# A minibinder against Rikenellaceae RecX

A lysine stood at the centre of the site, on the last turn of a helix, with a serine and two leucines before it and a short, charged loop after it. The target was the regulatory protein RecX from Rikenellaceae, and the binder was a 63-residue helical miniprotein. All structures and binding outcomes here were computational predictions, and none was measured.

Target sequence: MEVGRQGKSLSKKEALERLELLCSKREVCISQVEEKLYRWNVDPSERPSIVEFLVGNRYVDDKRFAVAFARDKFRFSKWGPHKIKVHLQAKRIDAEYVAEALQEVELDELPSAVVRELQRKSETVKAKNSYELKMKLVAVGLRKGFAYDLVSRAVDQILEK

Starting binder sequence: MELTEDERFVLRRLLEYMAFRRRASRGPPRERAILEAVEEDDAMDPDRPPTHEERFEYLLRRR

Here is the predicted structure of the unmutated complex.
């Protein structure tokens, strides 16, 4: 059953009830809170106090969010640091927190993670020759946000074996 | 193993969420409506990170 009836804006109290519950379930960043307040048609004059309350009581913490986001995208979505960075920046996370979150990605796992992902992709990529295959795999790795040096070395390793 | 300050805070939030979910599943229609609204909205979020429950289960099993 949908909360907030047709034709009605969500009150500050109702918005806080939803946001406190959501924040108890998962990390939420400030920009996501603001997007939800907009979508729920919460009175614009109330929105700053809602954000202030959530941040002040630590329900929302952009640093905590950034770390959780980076770990999740690296582990389960196989994103490289550059793609993670771009998406965190798009969520308006402060640059300091973005940098700290990227340090939480296991740097010594990056080479093996790149090889595993590109090896998996090589099994489905169609190419006329080894040069074209290399170029396509490099493009995949760069698109996932991995550094060129790592991608290039991983592709060479895959194609030599 | 000692939890960090952030981990302790998140664990308290998780315990509160689990208690709310339990009450809402069998309790007043208002609490159920709030839970359903939150879960429907969250399901539409394209970049949602894992839940606190999933994160703690993963960490504890690996440690």
């Amino acid at each position: 059953m949908e909360v907030g009836r047709q034709g009605k804006s969500l009150s500050k109290k109702e918005a806080l009830e939803r946001l406190e519950l959501l924040c108890s379930k998962r990390e939420v960043c400030i920009s996501q809170v603001e997007e939800k307040l907009y979508r729920w048609n919460v009175d614009p004059s109330e929105r700053p106090s809602i954000v202030e309350f959530l941040v002040g009581n630590r329900y929302v913490d952009d640093k905590r969010f950034a770390v959780a986001f980076a770990r999740d995208k690296f582990r389960f979505s196989k994103w490289g640091p550059h793609k993670i960075k771009v998406h965190l920046q798009a969520k308006r996370i402060d640059a300091e927190y973005v940098a700290e979150a990227l340090q939480e990605v296991e740097l010594d796992e990056l080479p093996s993670a790149v090889v595993r992902e590109l090896q998996r992709k090589s099994e489905t990529v169609k190419a006329k020759n080894s040069y074209e295959l290399k170029m396509k795999l490099v493009a995949v790795g760069l698109r996932k946000g991995f550094a060129y040096d790592l991608v290039s070395r991983a592709v060479d390793q895959i194609l030599e074996k | 193993m000692e939890l960090t300050e952030d981990e302790r805070f998140v664990l308290r939030r998780l315990l509160e969420y689990m208690a709310f979910r339990r009450r809402a599943s069998r309790g007043p229609p208002r609490e159920r409506a709030i839970l359903e609204a939150v879960e429907e909205d969250d399901a539409m979020d394209p970049d949602r990170p894992p839940t606190h429950e999933e994160r703690f289960e993963y960490l504890l099993r690996r440690r």

Each round made one change to the working design, the best binder up to that point, and was judged against it.

## The start of the third helix

Round 1 made the change H52Y. The binder's His52 had lain against target residues Ser24 through Glu27, hydrogen bonding to the backbones of Cys23 and Lys25. Under H52Y, interaction with the target was predicted to be favoured, and the variant became the working design.

Tyr52 kept the packing and the backbone bond to Lys25, and traded the Cys23 bond for one to the target's Glu27. The binder's Arg13 came off Ser24. The longer, hydroxyl-tipped ring probably suited a spot that offered both a surface to lie on and an acidic partner.

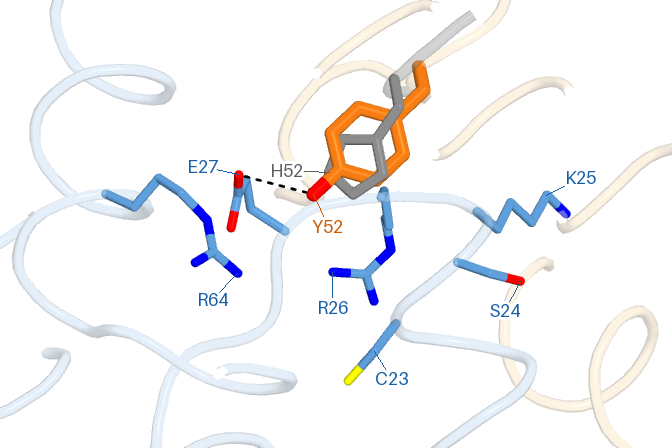
H52Y beside target Cys23 through Glu27 and Arg64, with the old side chain gray, the new one orange and the target's residues blue. The close-ups each come from a single predicted structure, whose polar contacts are dashed; a bond that most other predictions lack is treated as absent in the text.

## The flanks of the first two helices

Round 2 tried L14F in the first helix, where Leu14 had only grazed the target's Ser24. The variant was weighed against the working design, and its predicted binding was judged equivalent, so leucine stayed. Phe14 also just grazed Ser24, apparently too far out for a ring to find more surface.

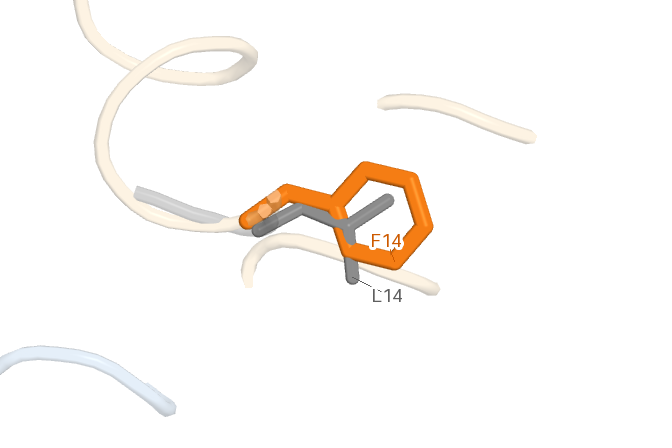
L14F, with no target residue near enough to be drawn.

Round 3 tried R30W in the second helix. Arg30 had formed a salt bridge with the target's Glu17 while sitting near the like charge of Lys13. The computed outcome was flat for binding, and the change was set aside.

Trp30 hardly reached Glu17. The binder's Ile34 gained packing on Arg18, while its Leu35 and Asp42 came off the target's Leu21 and Leu22. The salt bridge may have been worth little with a repulsive neighbour so close.

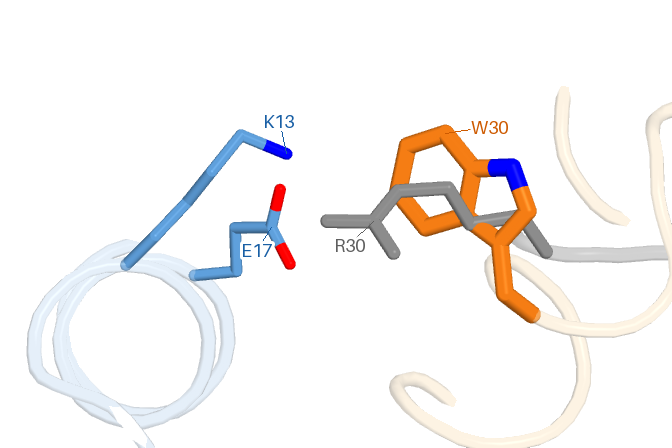
R30W beside target Lys13 and Glu17.

## The loop before the third helix

Round 4 tried R48Q, where the binder's Arg48 had rested against the target's Arg26. Predicted affinity after R48Q stood above that of the working design, and the change was carried forward with H52Y.

Gln48 still lay on Arg26, and added hydrogen bonds to the target's Gln32 and, through backbone, Lys73. The surrounding loop also resettled. The binder's Pro49 gained a backbone bond to Arg26 and packing on Phe69, its Asp45 swapped a salt bridge with Arg26 for one with Arg39, and its Asp47 lost bridges to Lys73 and Lys91. A neutral amide plausibly sat more easily than arginine in this basic region.

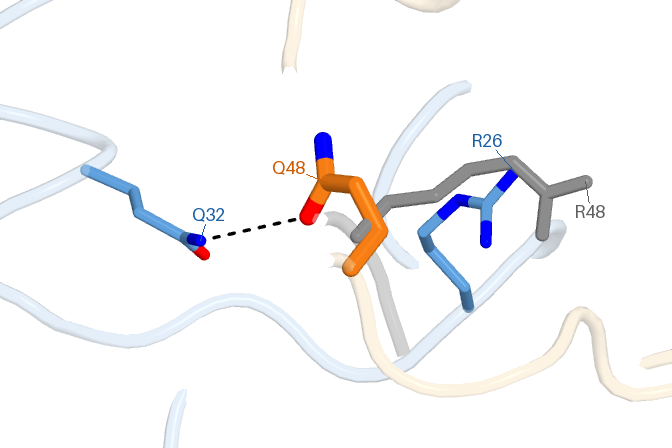
R48Q beside target Arg26 and Gln32.

## The face of the first helix

Round 5 tried R13G. The binder's Arg13 had hydrogen bonded to the backbones of the target's Cys23 and Arg58 and rested on Tyr59, close to the positive Arg64. Interaction under R13G was predicted to be unaffected, and arginine stayed. Gly13 merely brushed Ser24. Relief from charge repulsion may have offset the lost bonds, though the contacts did not settle this.

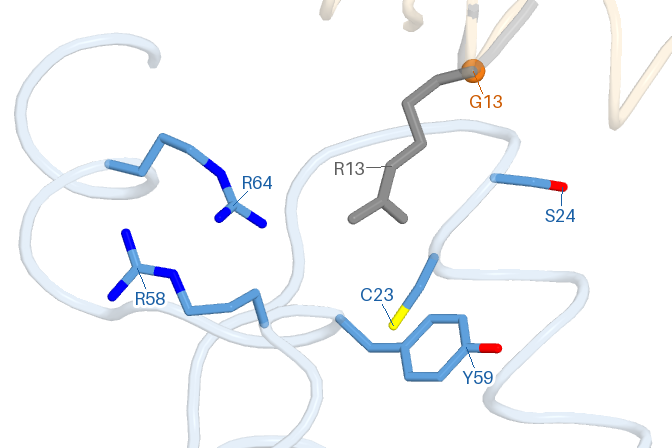
R13G beside target Cys23, Ser24, Arg58, Tyr59 and Arg64.

Round 6 tried F9H, where the binder's Phe9 had lain against the target's Arg64. Set against the working design, its modelled binding was judged equivalent, so phenylalanine remained. His9 kept that packing and hydrogen bonded to Glu27 and Arg64, while the binder's Arg13 regained Ser24. Either flat ring could apparently lie against the arginine, and the extra bonds brought no evident benefit.

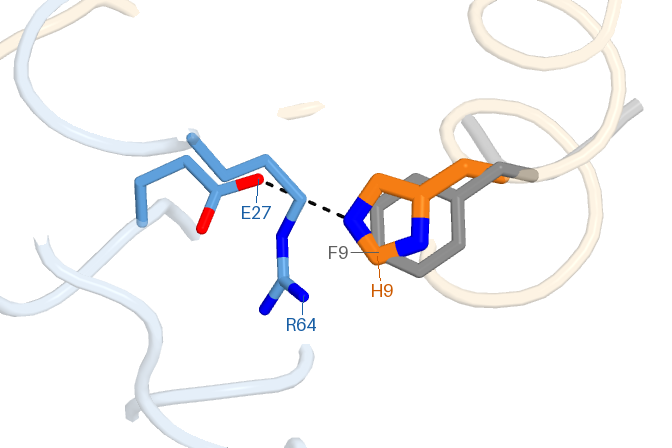
F9H beside target Glu27 and Arg64.

Round 7 tried E16Q, where the binder's Glu16 had made only glancing contact with the target's Ser24. The computed result was flat for binding, and the change was dropped. Gln16 touched Ser24 just as lightly, suggesting that the charge had been doing little at the interface.

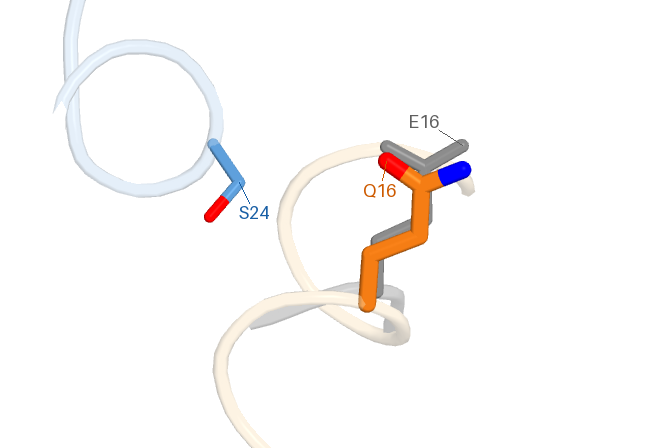
E16Q beside target Ser24.

Round 8 tried Y17N. The binder's Tyr17 had spread across the target's Leu21, Ser24 and Lys25. Predicted affinity after Y17N stood below that of the working design, so tyrosine stayed. Asn17 hydrogen bonded to Ser24 and still met Ser24 and Lys25, but no longer reached Leu21. A new polar bond seemingly could not repay the loss of a ring covering that leucine.

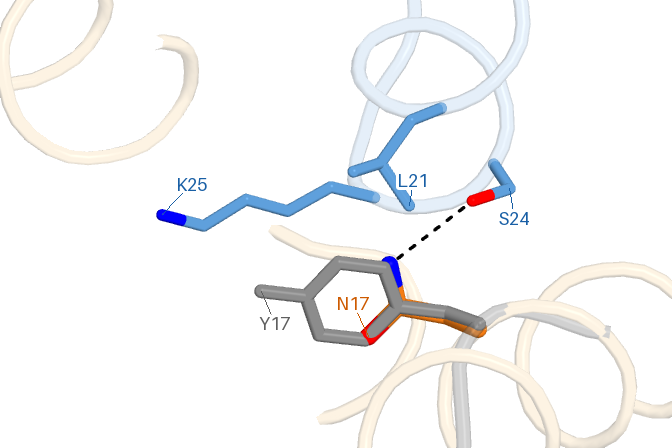
Y17N beside target Leu21, Ser24 and Lys25.

Round 9 tried F20N one turn further along, where the binder's Phe20 had also rested on the target's Leu21. Under F20N, interaction was predicted to be disfavoured, and the change was discarded. Asn20 only skimmed Leu21 and Ser24. As in the previous round, a short amide was probably poor cover for a hydrophobic side chain.

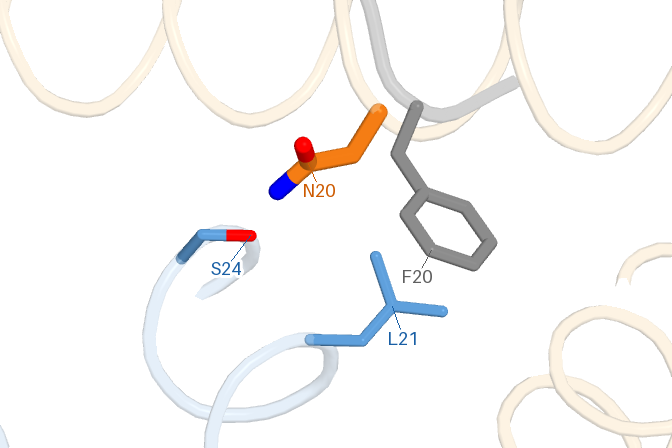
F20N beside target Leu21 and Ser24.

## The rim of the site

Round 10 tried D41S in the second helix. Asp41 had formed salt bridges with the target's Lys36 and Arg39 and touched Trp40. The variant's predicted binding was judged equivalent to the working design's, and aspartate stayed. Ser41 held only a hydrogen bond to Lys36, while the binder's Asp47 picked up the target's Trp79. The bridges may have been cheap to lose because water competes well for charges at an interface's edge.

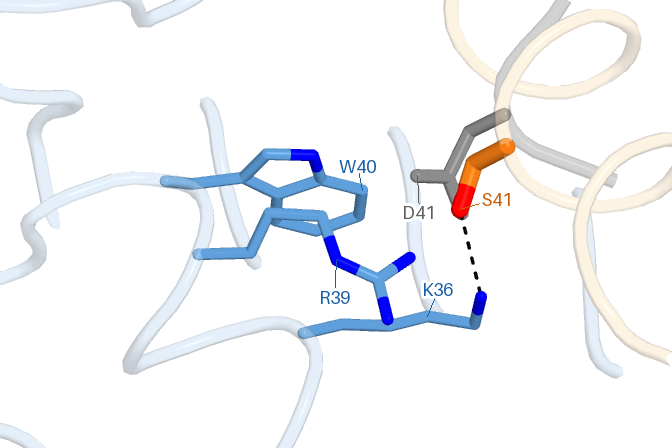
D41S beside target Lys36, Arg39 and Trp40.

Round 11 tried E16L, again replacing the binder glutamate that skimmed the target's Ser24. The computed outcome was flat for binding, and the working design stood. Leu16 came no closer to engaging Ser24, though the binder's Asp47 gained a backbone bond to Lys91. With acid, amide and hydrocarbon all faring alike, this position seemed peripheral.

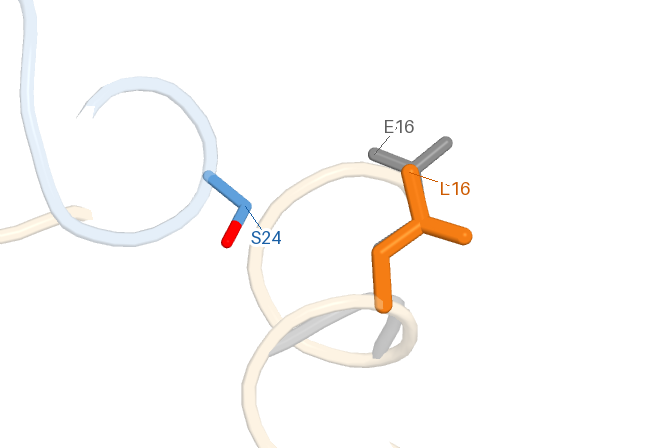
E16L beside target Ser24.

## Around the target's Lys25 and Arg64

Round 12 tried T51D at the end of the binder's loop, where Thr51 had sat against the target's Lys25. Predicted affinity after T51D stood below that of the working design, so threonine was kept.

Asp51 lay against Lys25 and Arg26 but formed a salt bridge with neither. Amid several shifts, the binder's Glu39 lost its bridge to Lys25, Pro49 came off Glu27 and Arg13 lost its bond to Cys23. Replacing threonine may have unsettled the fit around the lysine, even though the new charge looked complementary.

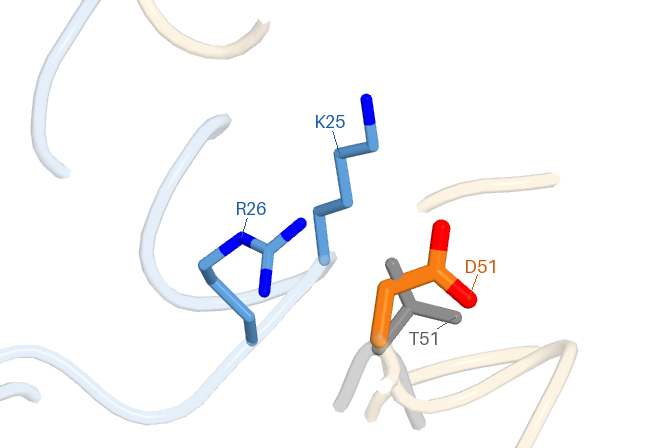
T51D beside target Lys25 and Arg26.

Round 13 tried F9V, replacing the binder ring that lay on the target's Arg64. Interaction under F9V was predicted to be disfavoured, and phenylalanine stayed. Val9 held no lasting contact with the target, although the binder's Arg13 regained Ser24. Since histidine had been tolerated, the position probably needed a ring's reach and flat face more than hydrophobicity.

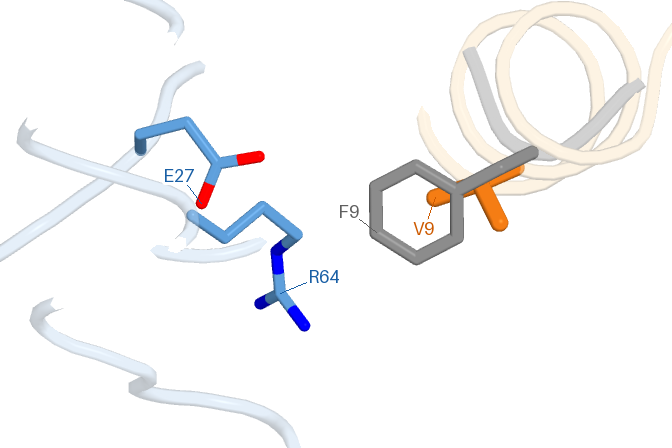
F9V beside target Glu27 and Arg64.

Round 14 tried Y52W. The binder's Tyr52 had covered the target's Ser24 through Glu27, bonding to Glu27 and to the Lys25 backbone. Compared with the working design, the variant's predicted binding was judged far worse, and tyrosine remained.

Trp52 kept the packing and the Lys25 bond, but hydrogen bonded to the backbones of Cys23 and Ser24 in place of Glu27. Histidine had also lacked the Glu27 bond, which pointed to its value. That alone did not explain so large a drop, and the bulkier indole may have fitted awkwardly.

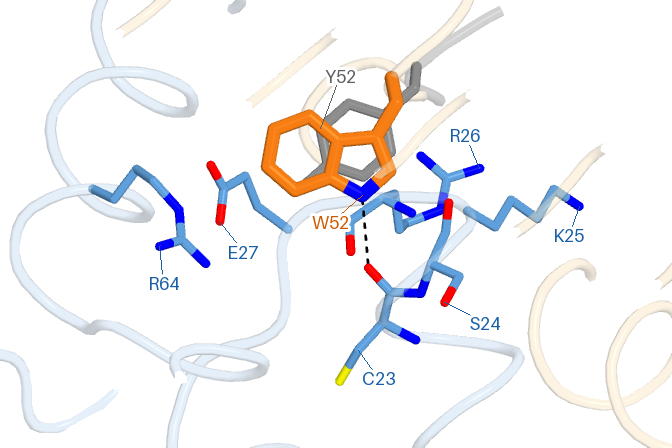
Y52W beside target Cys23 through Glu27 and Arg64.

## Back along the first two helices

Round 15 tried R30H, replacing the binder arginine that bridged to the target's Glu17 near Lys13. The computed outcome was flat for binding, and arginine stayed. His30 made a hydrogen bond to Glu17. A salt bridge, a hydrogen bond and tryptophan's faint touch had now all fared alike, so this contact probably contributed little.

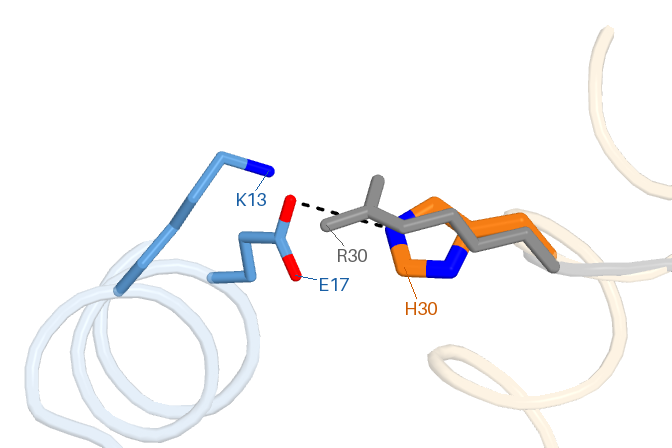
R30H beside target Lys13 and Glu17.

Round 16 tried L14Y, where the binder's Leu14 had just brushed the target's Ser24. Predicted affinity after L14Y stood level with that of the working design, and the change was not kept. Tyr14 found no persistent partner, while the binder's Asp47 gained a backbone bond to Lys91. Like phenylalanine, tyrosine seemed to have no target surface within useful reach.

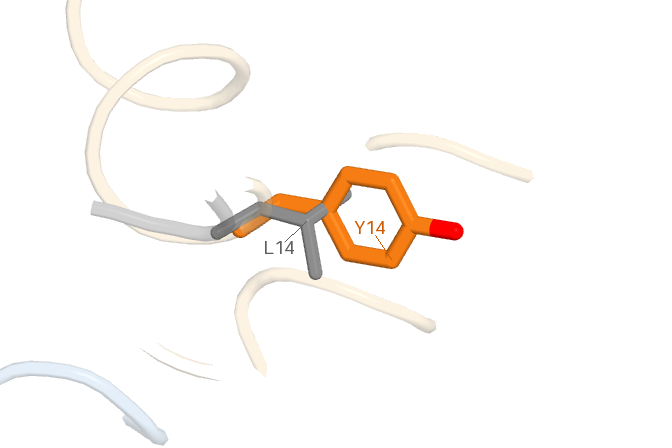
L14Y, with no target residue near enough to be drawn.

Round 17 tried V38S in the second helix, where Val38 had nestled among the target's Arg18, Leu21 and Leu22. Under V38S, interaction was predicted to be strongly disfavoured, so valine was retained.

Ser38 still touched Leu21 and hydrogen bonded to the Leu22 backbone, but lost the packing on Arg18 and Leu22. The binder's Glu39 lost its bridge to Lys25, and its Asp41 exchanged bridges with Lys36 and Arg39 for one with Arg18. A small polar group likely left the hydrophobic patch underfilled and loosened the helix's seating.

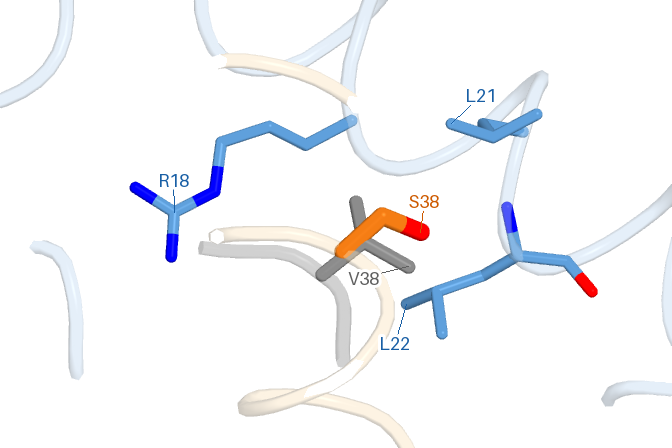
V38S beside target Arg18, Leu21 and Leu22.

## The junction of the loop and third helix

Round 18 tried T51W, replacing the binder threonine that sat against the target's Lys25. Weighed against the working design, its modelled binding was judged far worse, and threonine stayed.

Trp51 still lay on Lys25, but the binder lost the Glu39 bridge to that lysine and the backbone bonds from Gln48 to Lys73 and Pro49 to Arg26. New contacts from its Asp6 and Phe9 with the target's Arg58 or Arg64 did not compensate. The large ring may have displaced the loop. Both replacements for threonine had broken the Glu39 bridge, suggesting that this junction was easily disturbed.

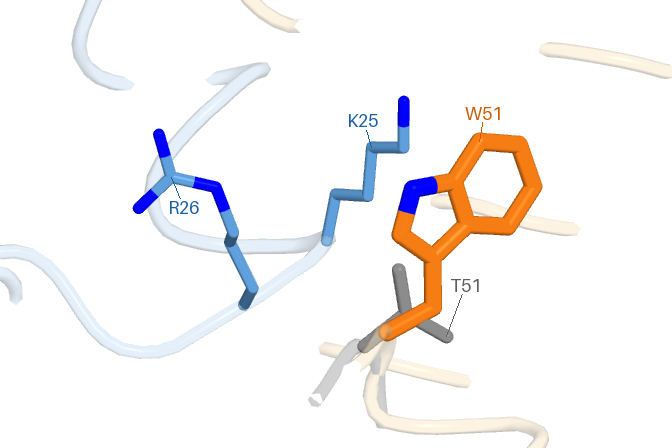
T51W beside target Lys25 and Arg26.

## What the site asked of a binder

The best design carried H52Y and R48Q. It was predicted to bind better than the starting binder, and its interface was modelled with confidence.

Final binder sequence: MELTEDERFVLRRLLEYMAFRRRASRGPPRERAILEAVEEDDAMDPDQPPTYEERFEYLLRRR

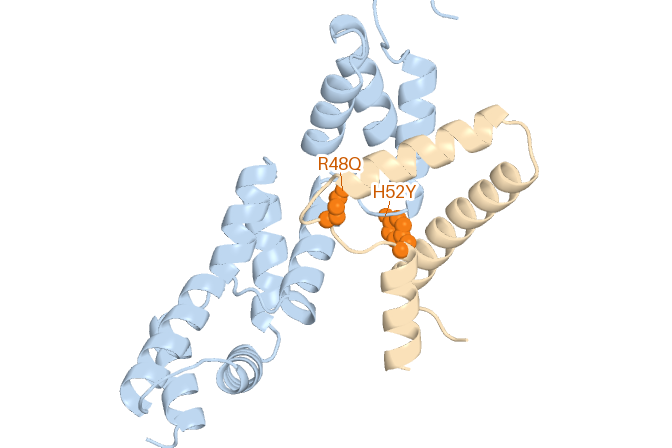
The whole final complex, with the target pale blue, the binder pale orange and the side chains that differ from the start as orange spheres.

The predictions favoured hydrophobic cover over the target's Leu21 and Leu22, supplied by the binder's Val38 and, on Leu21, by aromatic rings at positions 17 and 20. Small polar replacements fared worse at all three, even when they added a hydrogen bond. Against the target's Arg64, a ring at binder position 9, either phenylalanine or histidine, was preferred to valine.

Along the target's Ser24 to Glu27, the predictions favoured a specific fit: tyrosine at binder position 52 to reach Glu27, threonine at 51 against Lys25, and neutral glutamine in place of arginine at 48 beside Arg26. They weighed heavily against tryptophan at 51 or 52, and also against aspartate at 51. Binder positions 13, 14, 16, 30 and 41 tolerated the changes tried, so neither their salt bridges nor added bulk at the rim appeared to carry much of the predicted binding.